Designing a minibinder against a Burkholderia DUF3806 protein

The target is a DUF3806 domain-containing protein from an unclassified Burkholderia, and the sequence used here may be one domain of it.

Target sequence: MRKTLETITPLTDADLAVFDRMRRWLLEPLDDGHEFLYDSIRGKLLIVQAVLMAKRFGPHNVLELQALGVAFGDALAQKLDLAWMISDSAHFGREPVLNLPGTSLAIGAFTAIQKRVVQGEPVDVPALFDAFCQSTERLIRPRRSLWGRVFGRRLA

Starting binder, 64 residues: MIVTKEEFAVAKYLLVMKGKMTKEEAKKLFKKNAEGEDTVDLEDIDKDHVDLIKEEISSIKKFL

The predicted pose of the binder on its target:
Amino acid sequence: MRKTLETITPLTDADLAVFDRMRRWLLEPLDDGHEFLYDSIRGKLLIVQAVLMAKRFGPHNVLELQALGVAFGDALAQKLDLAWMISDSAHFGREPVLNLPGTSLAIGAFTAIQKRVVQGEPVDVPALFDAFCQSTERLIRPRRSLWGRVFGRRLA
Amino acid sequence: MIVTKEEFAVAKYLLVMKGKMTKEEAKKLFKKNAEGEDTVDLEDIDKDHVDLIKEEISSIKKFL
Repeated sequence: MRKTLETITPLTDADLAVFDRMRRWLLEPLDDGHEFLYDSIRGKLLIVQAVLMAKRFGPHNVLELQALGVAFGDALAQKLDLAWMISDSAHFGREPVLNLPGTSLAIGAFTAIQKRVVQGEPVDVPALFDAFCQSTERLIRPRRSLWGRVFGRRLA
Repeated sequence: MIVTKEEFAVAKYLLVMKGKMTKEEAKKLFKKNAEGEDTVDLEDIDKDHVDLIKEEISSIKKFL
């Protein structure tokens, strides 16, 4: 029943506008010749890490921390071919998520940075990105190791 | 010292975010050596600012 109460729908025009404002805010400190930094996965992650290293924003800076979540999620989407969607459920409410098209898979990238800052955790952004990638790939790909369990260990 | 354009861009970003350099100052440090060049030679940077850039590249090094 809980799974039938969740809906996953496209971002509205208003949602897209909010995301675009957050991206522009992140890029505002860059001069015009350096906007290319946001084009690559590594550049996005370095921006997120740099904002955290500057230590100008704390747990109460919700919009800023969510903007970091957008950049972090943009990097995940680029790496894993995911799309931003809206998840709406009675339990969690309405929130942006990353979705694997054609599935019900949802990754909570939007709040990933915020949650850790609120908990007082130091954030190693490349390491967190790798952890999200590993977890997501386990959910996307069937286990090929069924053949490994039959073949490899019994014939030693 | 030669660094990538990404390293240079992130170092300037971090200096601006930390308030150690204004955006206007960071803009003046931009220099293209050649079309399509992916590196920046820090010897082309004003000496007062190059030490700030090197410091920030060192600070982000563990994430590179």

The site on the target combines a largely nonpolar helical surface, including Leu46, Ile47, Ala50 and Met53, with a stretch from Pro29 to Leu37 and a patch around Pro126. The binder meets it with helices 1, 2 and 3 and its C-terminal residue. All structures here are modeled, so every effect on binding is a prediction rather than a measurement. Each design mutates the best binder so far, called the template.

1. A9L enlarges a helix 1 alanine that rests against target His34. Binding holds steady, per model. Leu9 reaches target Phe36 as well as His34, but the added contact apparently brings little, and the mutation is not kept.

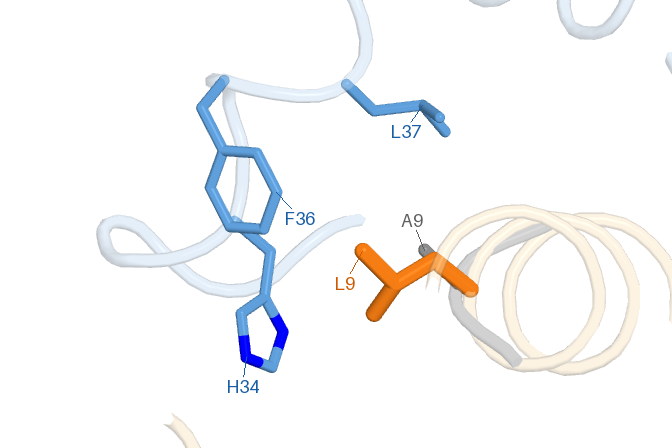
A9L beside target His34, Phe36 and Leu37, with the old side chain gray, the new one orange and target residues blue. Here and below, any dashes link polar atoms that lie close in one sampled model; the description keeps to bonds found in a majority of the models.

2. E6D+A26L+F30Y changes binder Glu6, which touches target Leu37, Ala26, which grazes target Asp31, and Phe30, which meets target His34. In silico, this looks like a major downgrade. Asp6 keeps its partner, while binder Leu26 and Tyr30 make no lasting target contact. Losing the ring contact at position 30 may contribute, but the mutations cannot be judged separately.

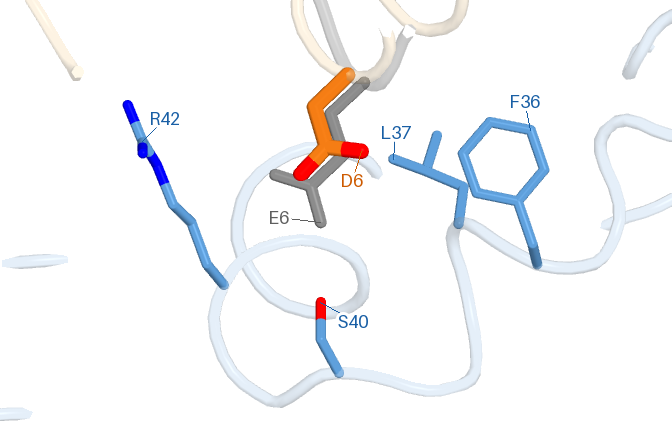
E6D near target Phe36, Leu37, Ser40 and Arg42.

3. F63Y adds a hydroxyl to a helix 3 ring lying among target Gln49, Met53, Asp124 and Pro126. Were the binder to take it on, no change in binding would be expected. Tyr63 has the same partners, suggesting that the ring does the work. The template keeps phenylalanine.

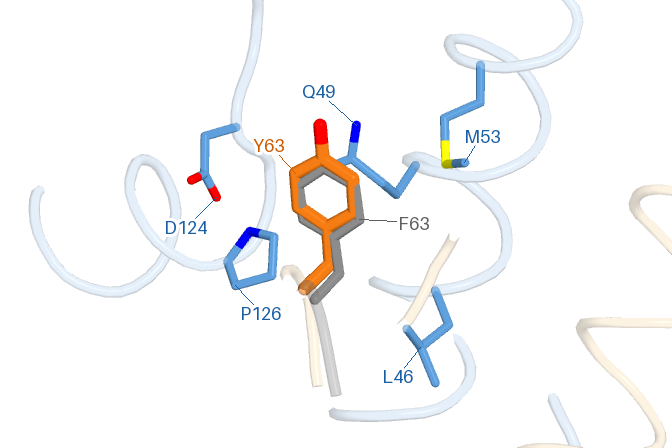
F63Y among target Leu46, Gln49, Met53, Asp124 and Pro126.

4. L64F replaces the binder's terminal leucine, which touches target Leu46 and hydrogen-bonds through its backbone to target Arg42. With this mutation, the modeled association seems to improve. Phe64 gives up that bond but spreads across target Leu45, Leu46, Gln49 and Pro126. The broad ring probably shields more nonpolar surface from water. This design becomes the template.

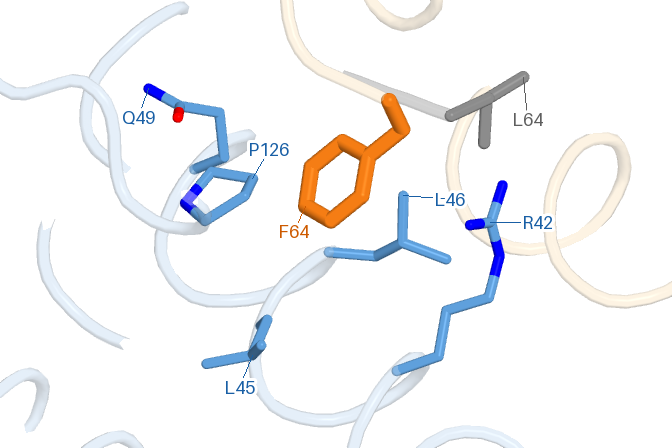
L64F with target Arg42, Leu45, Leu46, Gln49 and Pro126.

5. F63M puts a flexible chain in place of the ring that contacts target Gln49, Met53, Asp124 and Pro126. Predicted binding strength seems lower than for the template. Met63 retains target Gln49 and Asp124 but loses the nonpolar partners, Met53 and Pro126, which a flat ring probably spans more readily.

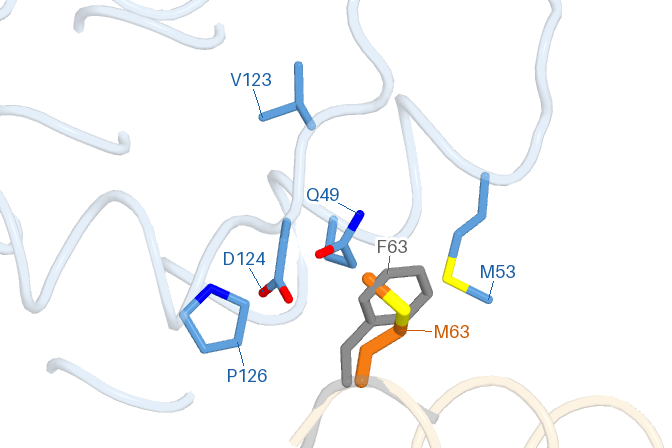
F63M with target Gln49, Met53, Val123, Asp124 and Pro126.

6. K18N shortens a helix 1 lysine that leans on target Ala54. Binding drops, per model. Asn18 still touches that alanine, so the contacts do not explain the loss. Lysine's charge or long hydrocarbon stem may matter.

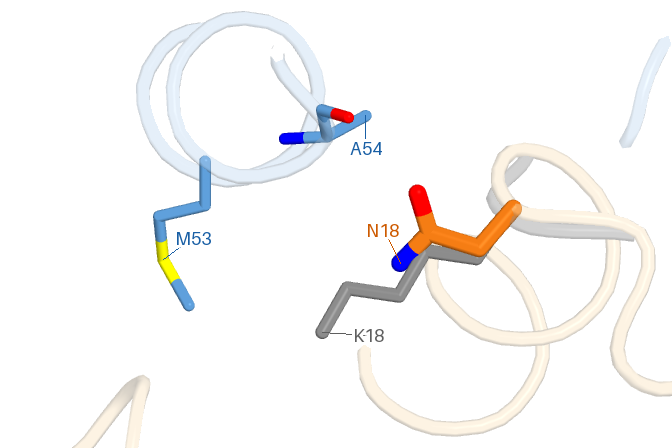
K18N beside target Met53 and Ala54.

7. S59A removes the hydroxyl from a helix 3 serine that only brushes target Met53. Checked in silico, it looks like a wash. Ala59 is just as peripheral, which probably explains the indifference, and serine stays.

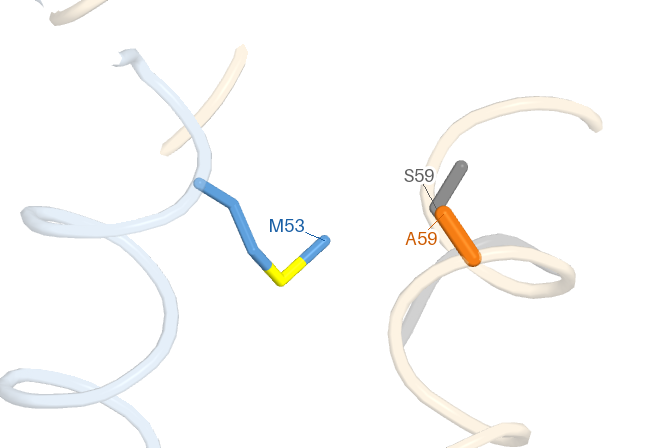
S59A near target Met53.

8. L14M+M17T+F64Y alters binder Leu14, which meets target Ala50, Met53 and Ala54, and Met17, which meets target Pro29, Val51 and Phe57 and bonds through its backbone to Arg56. It also alters Phe64, on target Leu45, Leu46, Gln49 and Pro126. Adopting these would bring a predicted loss of binding. Met14 loses target Ala54, and Thr17 trades its partners for target Ala54 and Lys55. Tyr64 bonds to the backbone of target Leu46 but leaves Leu45 and Gln49. Reduced nonpolar contact at any of these positions could be responsible.

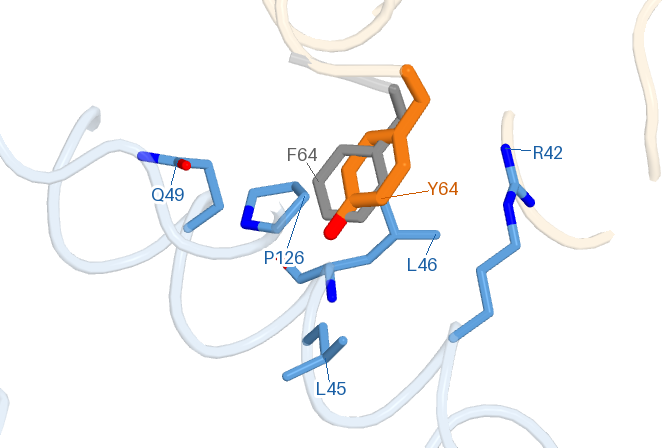
F64Y with target Arg42, Leu45, Leu46, Gln49 and Pro126.

9. V10F+K23L+I60K changes binder Val10, against target Leu37 and Leu46; Lys23, which touches target Pro29 and forms a salt bridge and hydrogen bond with Glu28; and Ile60, against target Met53. The computed association seems to deteriorate sharply. Phe10 exchanges target Leu37 for Ala50, Leu23 loses the polar bonds, and Lys60 brings a charge beside target Met53. Salt bridges from binder Glu7 and Lys12 also vanish, though Lys27 gains one. Crowding and poorer charge pairing are plausible causes.

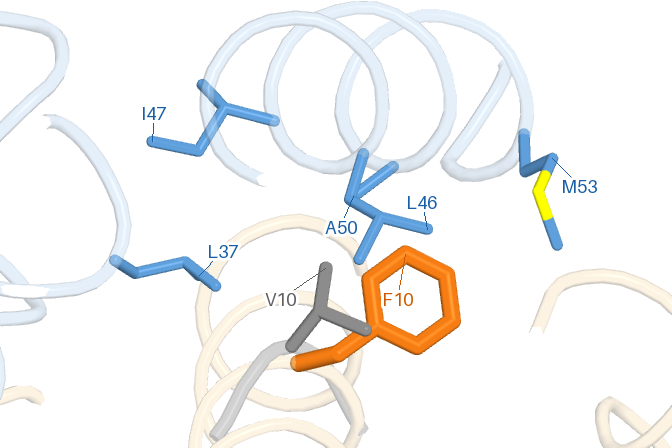
V10F among target Leu37, Leu46, Ile47, Ala50 and Met53.

10. A26F+K27H+S59I replaces binder Lys27, salt-bridged to target Asp32, along with Ala26 and Ser59, which skim target Asp31 and Met53 respectively. Predicted binding strength seems far lower than for the template. Ile59 settles against target Met53, but neither Phe26 nor His27 holds a target contact, and binder Met17 loses target Arg56 and Phe57. The acidic loop may be poorly served by these rings, although no mutation is isolated.

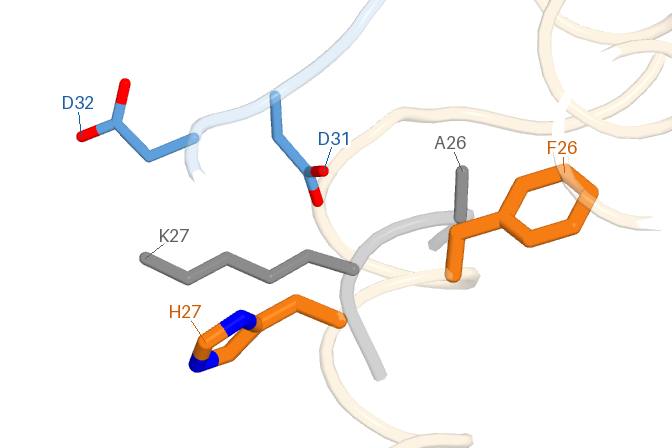
K27H and A26F near target Asp31 and Asp32.

11. Y13F removes the hydroxyl that links binder Tyr13 to the backbone of target Leu26. Its ring sits among target Pro29, Leu30, Ile47, Ala50 and Val51. Binding is unchanged, per model. Phe13 preserves the ring contacts, which suggests that they matter more than the hydrogen bond. Tyrosine remains in the template.

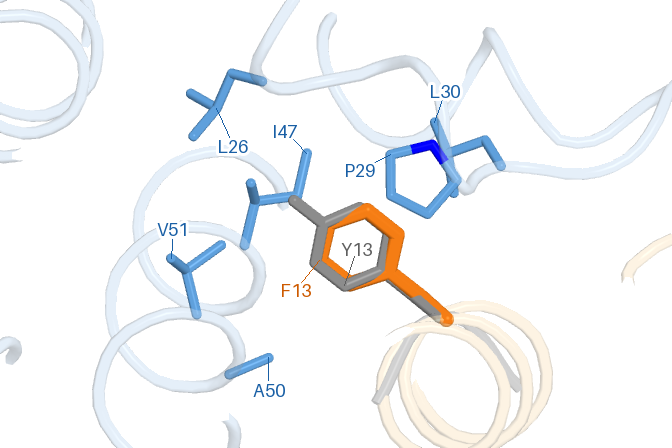
Y13F with target Leu26, Pro29, Leu30, Ile47, Ala50 and Val51.

12. L14A trims a helix 1 leucine lying over target Ala50, Met53 and Ala54. In silico, it looks like an even trade. Ala14 scarcely reaches target Ala50, while binder Ile60 picks up target Leu46 and Gln49, perhaps compensating. The template keeps leucine.

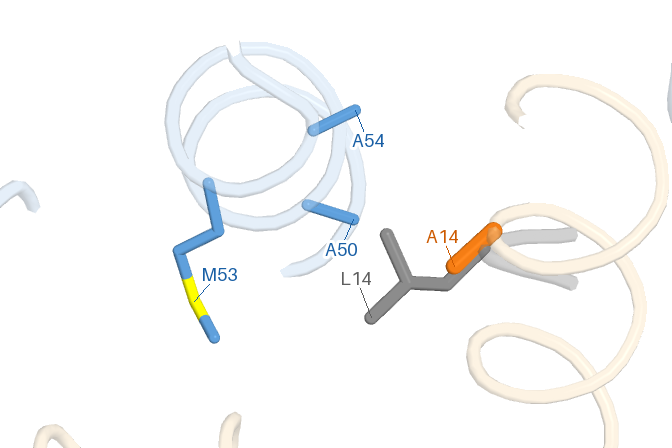
L14A beside target Ala50, Met53 and Ala54.

13. K5R+V10I+A26S changes binder Lys5, on target Phe36; Val10, on target Leu37 and Leu46; and Ala26, just within reach of target Asp31. Were the binder to take these on, the predicted result would be improved binding. Arg5 keeps its partner, Ile10 additionally reaches target Ile47 and Ala50, and Ser26 hydrogen-bonds to target Asp31. Fuller packing and the new bond may outweigh the salt bridges lost by binder Glu7 and Lys27, though credit cannot be divided. All three mutations enter the template.

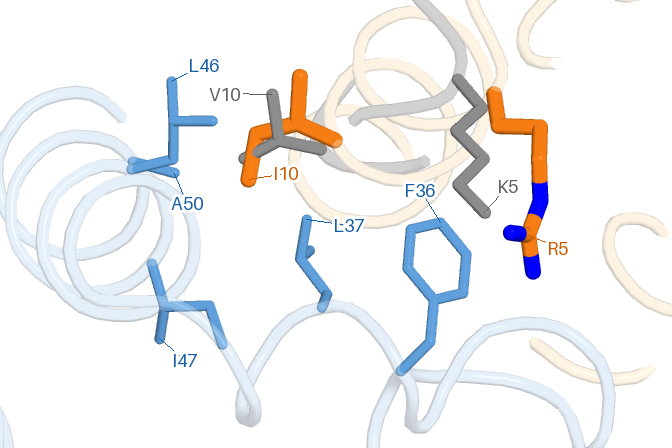
V10I and K5R with target Phe36, Leu37, Leu46, Ile47 and Ala50.

14. E6D+F8M+Y13L alters binder Glu6, which pairs with target Arg42 and touches Leu46; Phe8, on target His34; and Tyr13, bonded to target Leu26 amid Pro29, Leu30, Ile47, Ala50 and Val51. The modeled association seems to deteriorate greatly. Asp6 loses the salt bridge, which binder Glu7 takes up, and Met8 has no stable partner. Leu13 reaches only target Pro29 and Leu30. An underfilled pocket at position 13 is a reasonable suspect, but the other mutations may contribute.

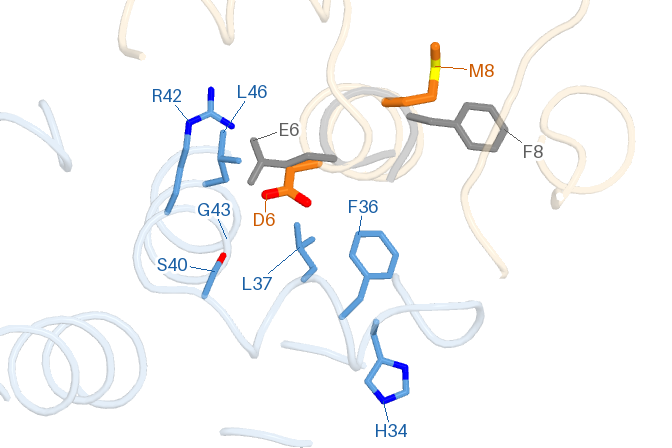
E6D and F8M near target His34, Phe36, Leu37, Arg42 and Leu46.

15. F63Y returns on the current template, where binder Phe63 still meets target Gln49, Met53, Asp124 and Pro126. Computed binding strength seems level with the template's. Tyr63 keeps those partners, again implying that the hydroxyl adds little, and it is not carried forward.

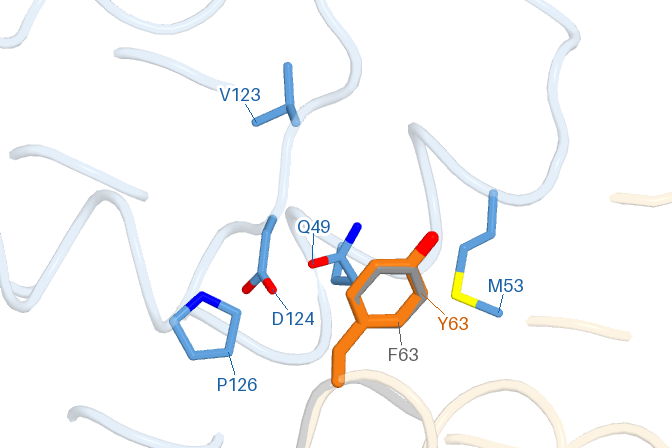
F63Y beside target Gln49, Met53, Val123, Asp124 and Pro126.

16. L14R introduces a charge where binder Leu14 now touches target Ala50 and Met53. Binding falls, per model. Arg14 keeps these neighbors, but binder Phe8, Ile10 and Ile60 lose target His34, Ala50 and Leu46 respectively. Since alanine is tolerated here, the likely cost is fitting a long, charged side chain against a nonpolar surface.

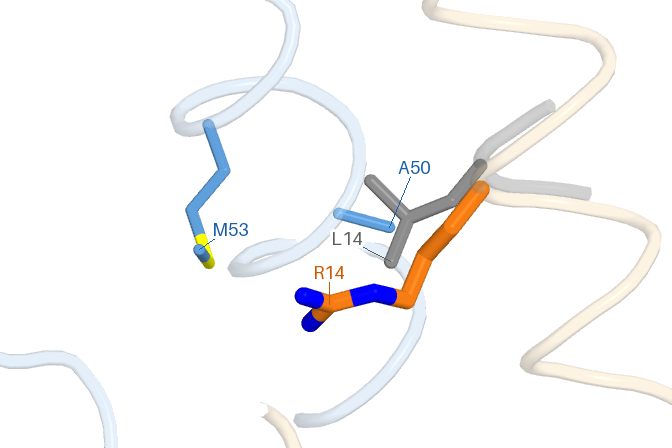
L14R next to target Ala50 and Met53.

17. M17L swaps a helix 1 methionine that contacts target Pro29, Val51 and Phe57. Checked in silico, it looks like neither an upgrade nor a downgrade. Leu17 trades target Phe57 for Ala50 and Ala54, apparently an equivalent nonpolar fit. Methionine stays.

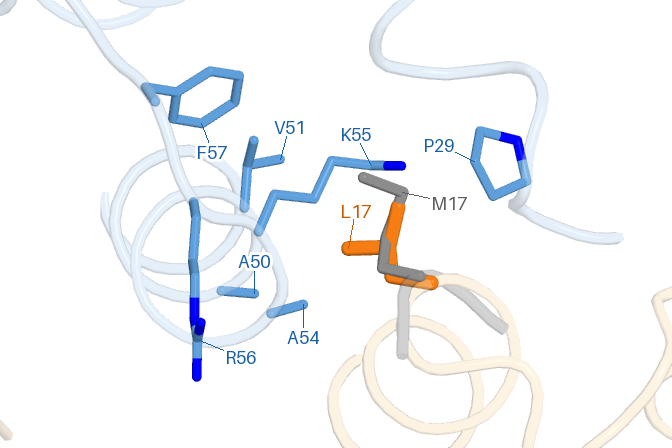
M17L among target Pro29, Ala50, Val51, Ala54 and Phe57.

18. F8W enlarges a helix 1 ring resting on target His34. Adopting it would leave predicted binding unchanged. Trp8 only grazes that histidine. Binder Lys12 and Ser26 lose hydrogen bonds while binder Arg5 and Lys23 gain bonds to the target backbone, changes that may cancel. The mutation is not kept.

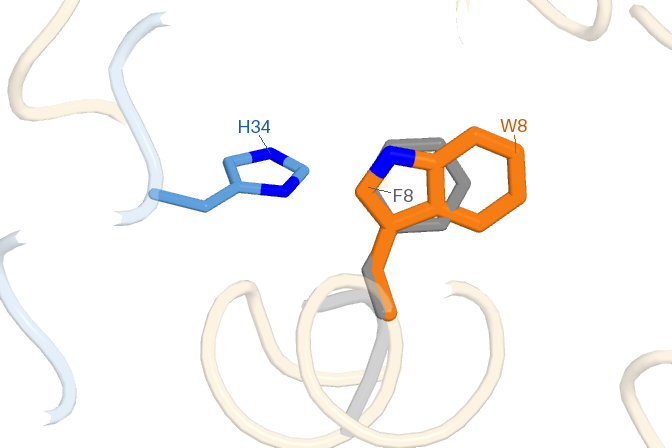
F8W beside target His34.

19. R5F+I10W+I60V replaces binder Arg5, on target Phe36; Ile10, among target Leu37, Leu46, Ile47 and Ala50; and Ile60, against target Leu46, Gln49 and Met53. With these mutations, the modeled association seems to weaken severely. Phe5 moves to target His34, Trp10 gains target Leu30 and Gly43 but loses Ala50, and Val60 makes no sustained contact. Tryptophan may be too bulky and valine too short, though neither is tested alone.

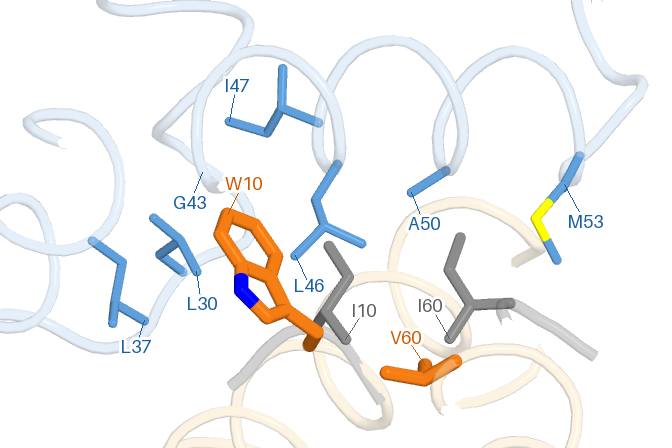
I10W and I60V with target Leu30, Leu37, Gly43, Leu46, Ile47, Ala50 and Met53.

The best binder overall is design 13, which carries K5R+V10I+A26S+L64F. It is predicted to bind far better than the starting design, and its interface is modeled with confidence.

Final sequence: MIVTREEFAIAKYLLVMKGKMTKEESKKLFKKNAEGEDTVDLEDIDKDHVDLIKEEISSIKKFF

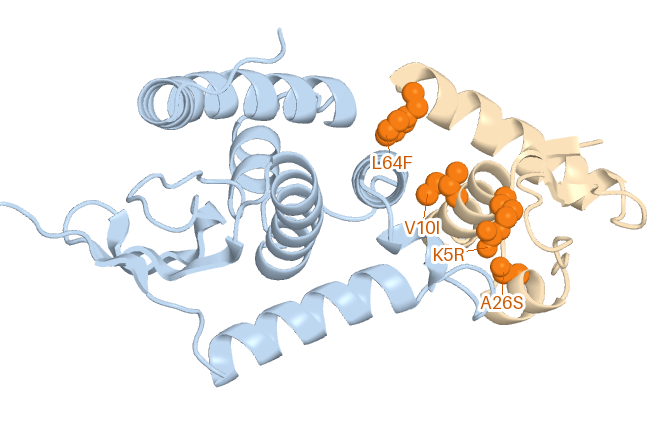
The final complex, with the target pale blue, the binder pale orange and the side chains changed by K5R+V10I+A26S+L64F as orange spheres.

The predictions favor a binder that covers the target's nonpolar surface with well-fitted side chains. The clearest evidence is for an aromatic ring at binder position 63 and phenylalanine at 64, both beside target Pro126. On helix 1, position 13 accepts tyrosine or phenylalanine, and 17 accepts methionine or leucine. Position 14 tolerates leucine or alanine but disfavors arginine, and lysine is preferred to asparagine at 18. Extra bulk at 8 or 9 brings no predicted gain.

More tentatively, because these mutations come in groups, the predictions favor isoleucine at binder positions 10 and 60, with polar partners for the target's charges: binder Glu6 for target Arg42, and binder Lys23, Ser26 and Lys27 for the acidic stretch from target Glu28 to Asp32. On the same evidence, they argue against large aromatics at 10, loss of the ring at 13, a shorter acid at 6, and bulky nonpolar residues where helix 2 faces that acidic stretch.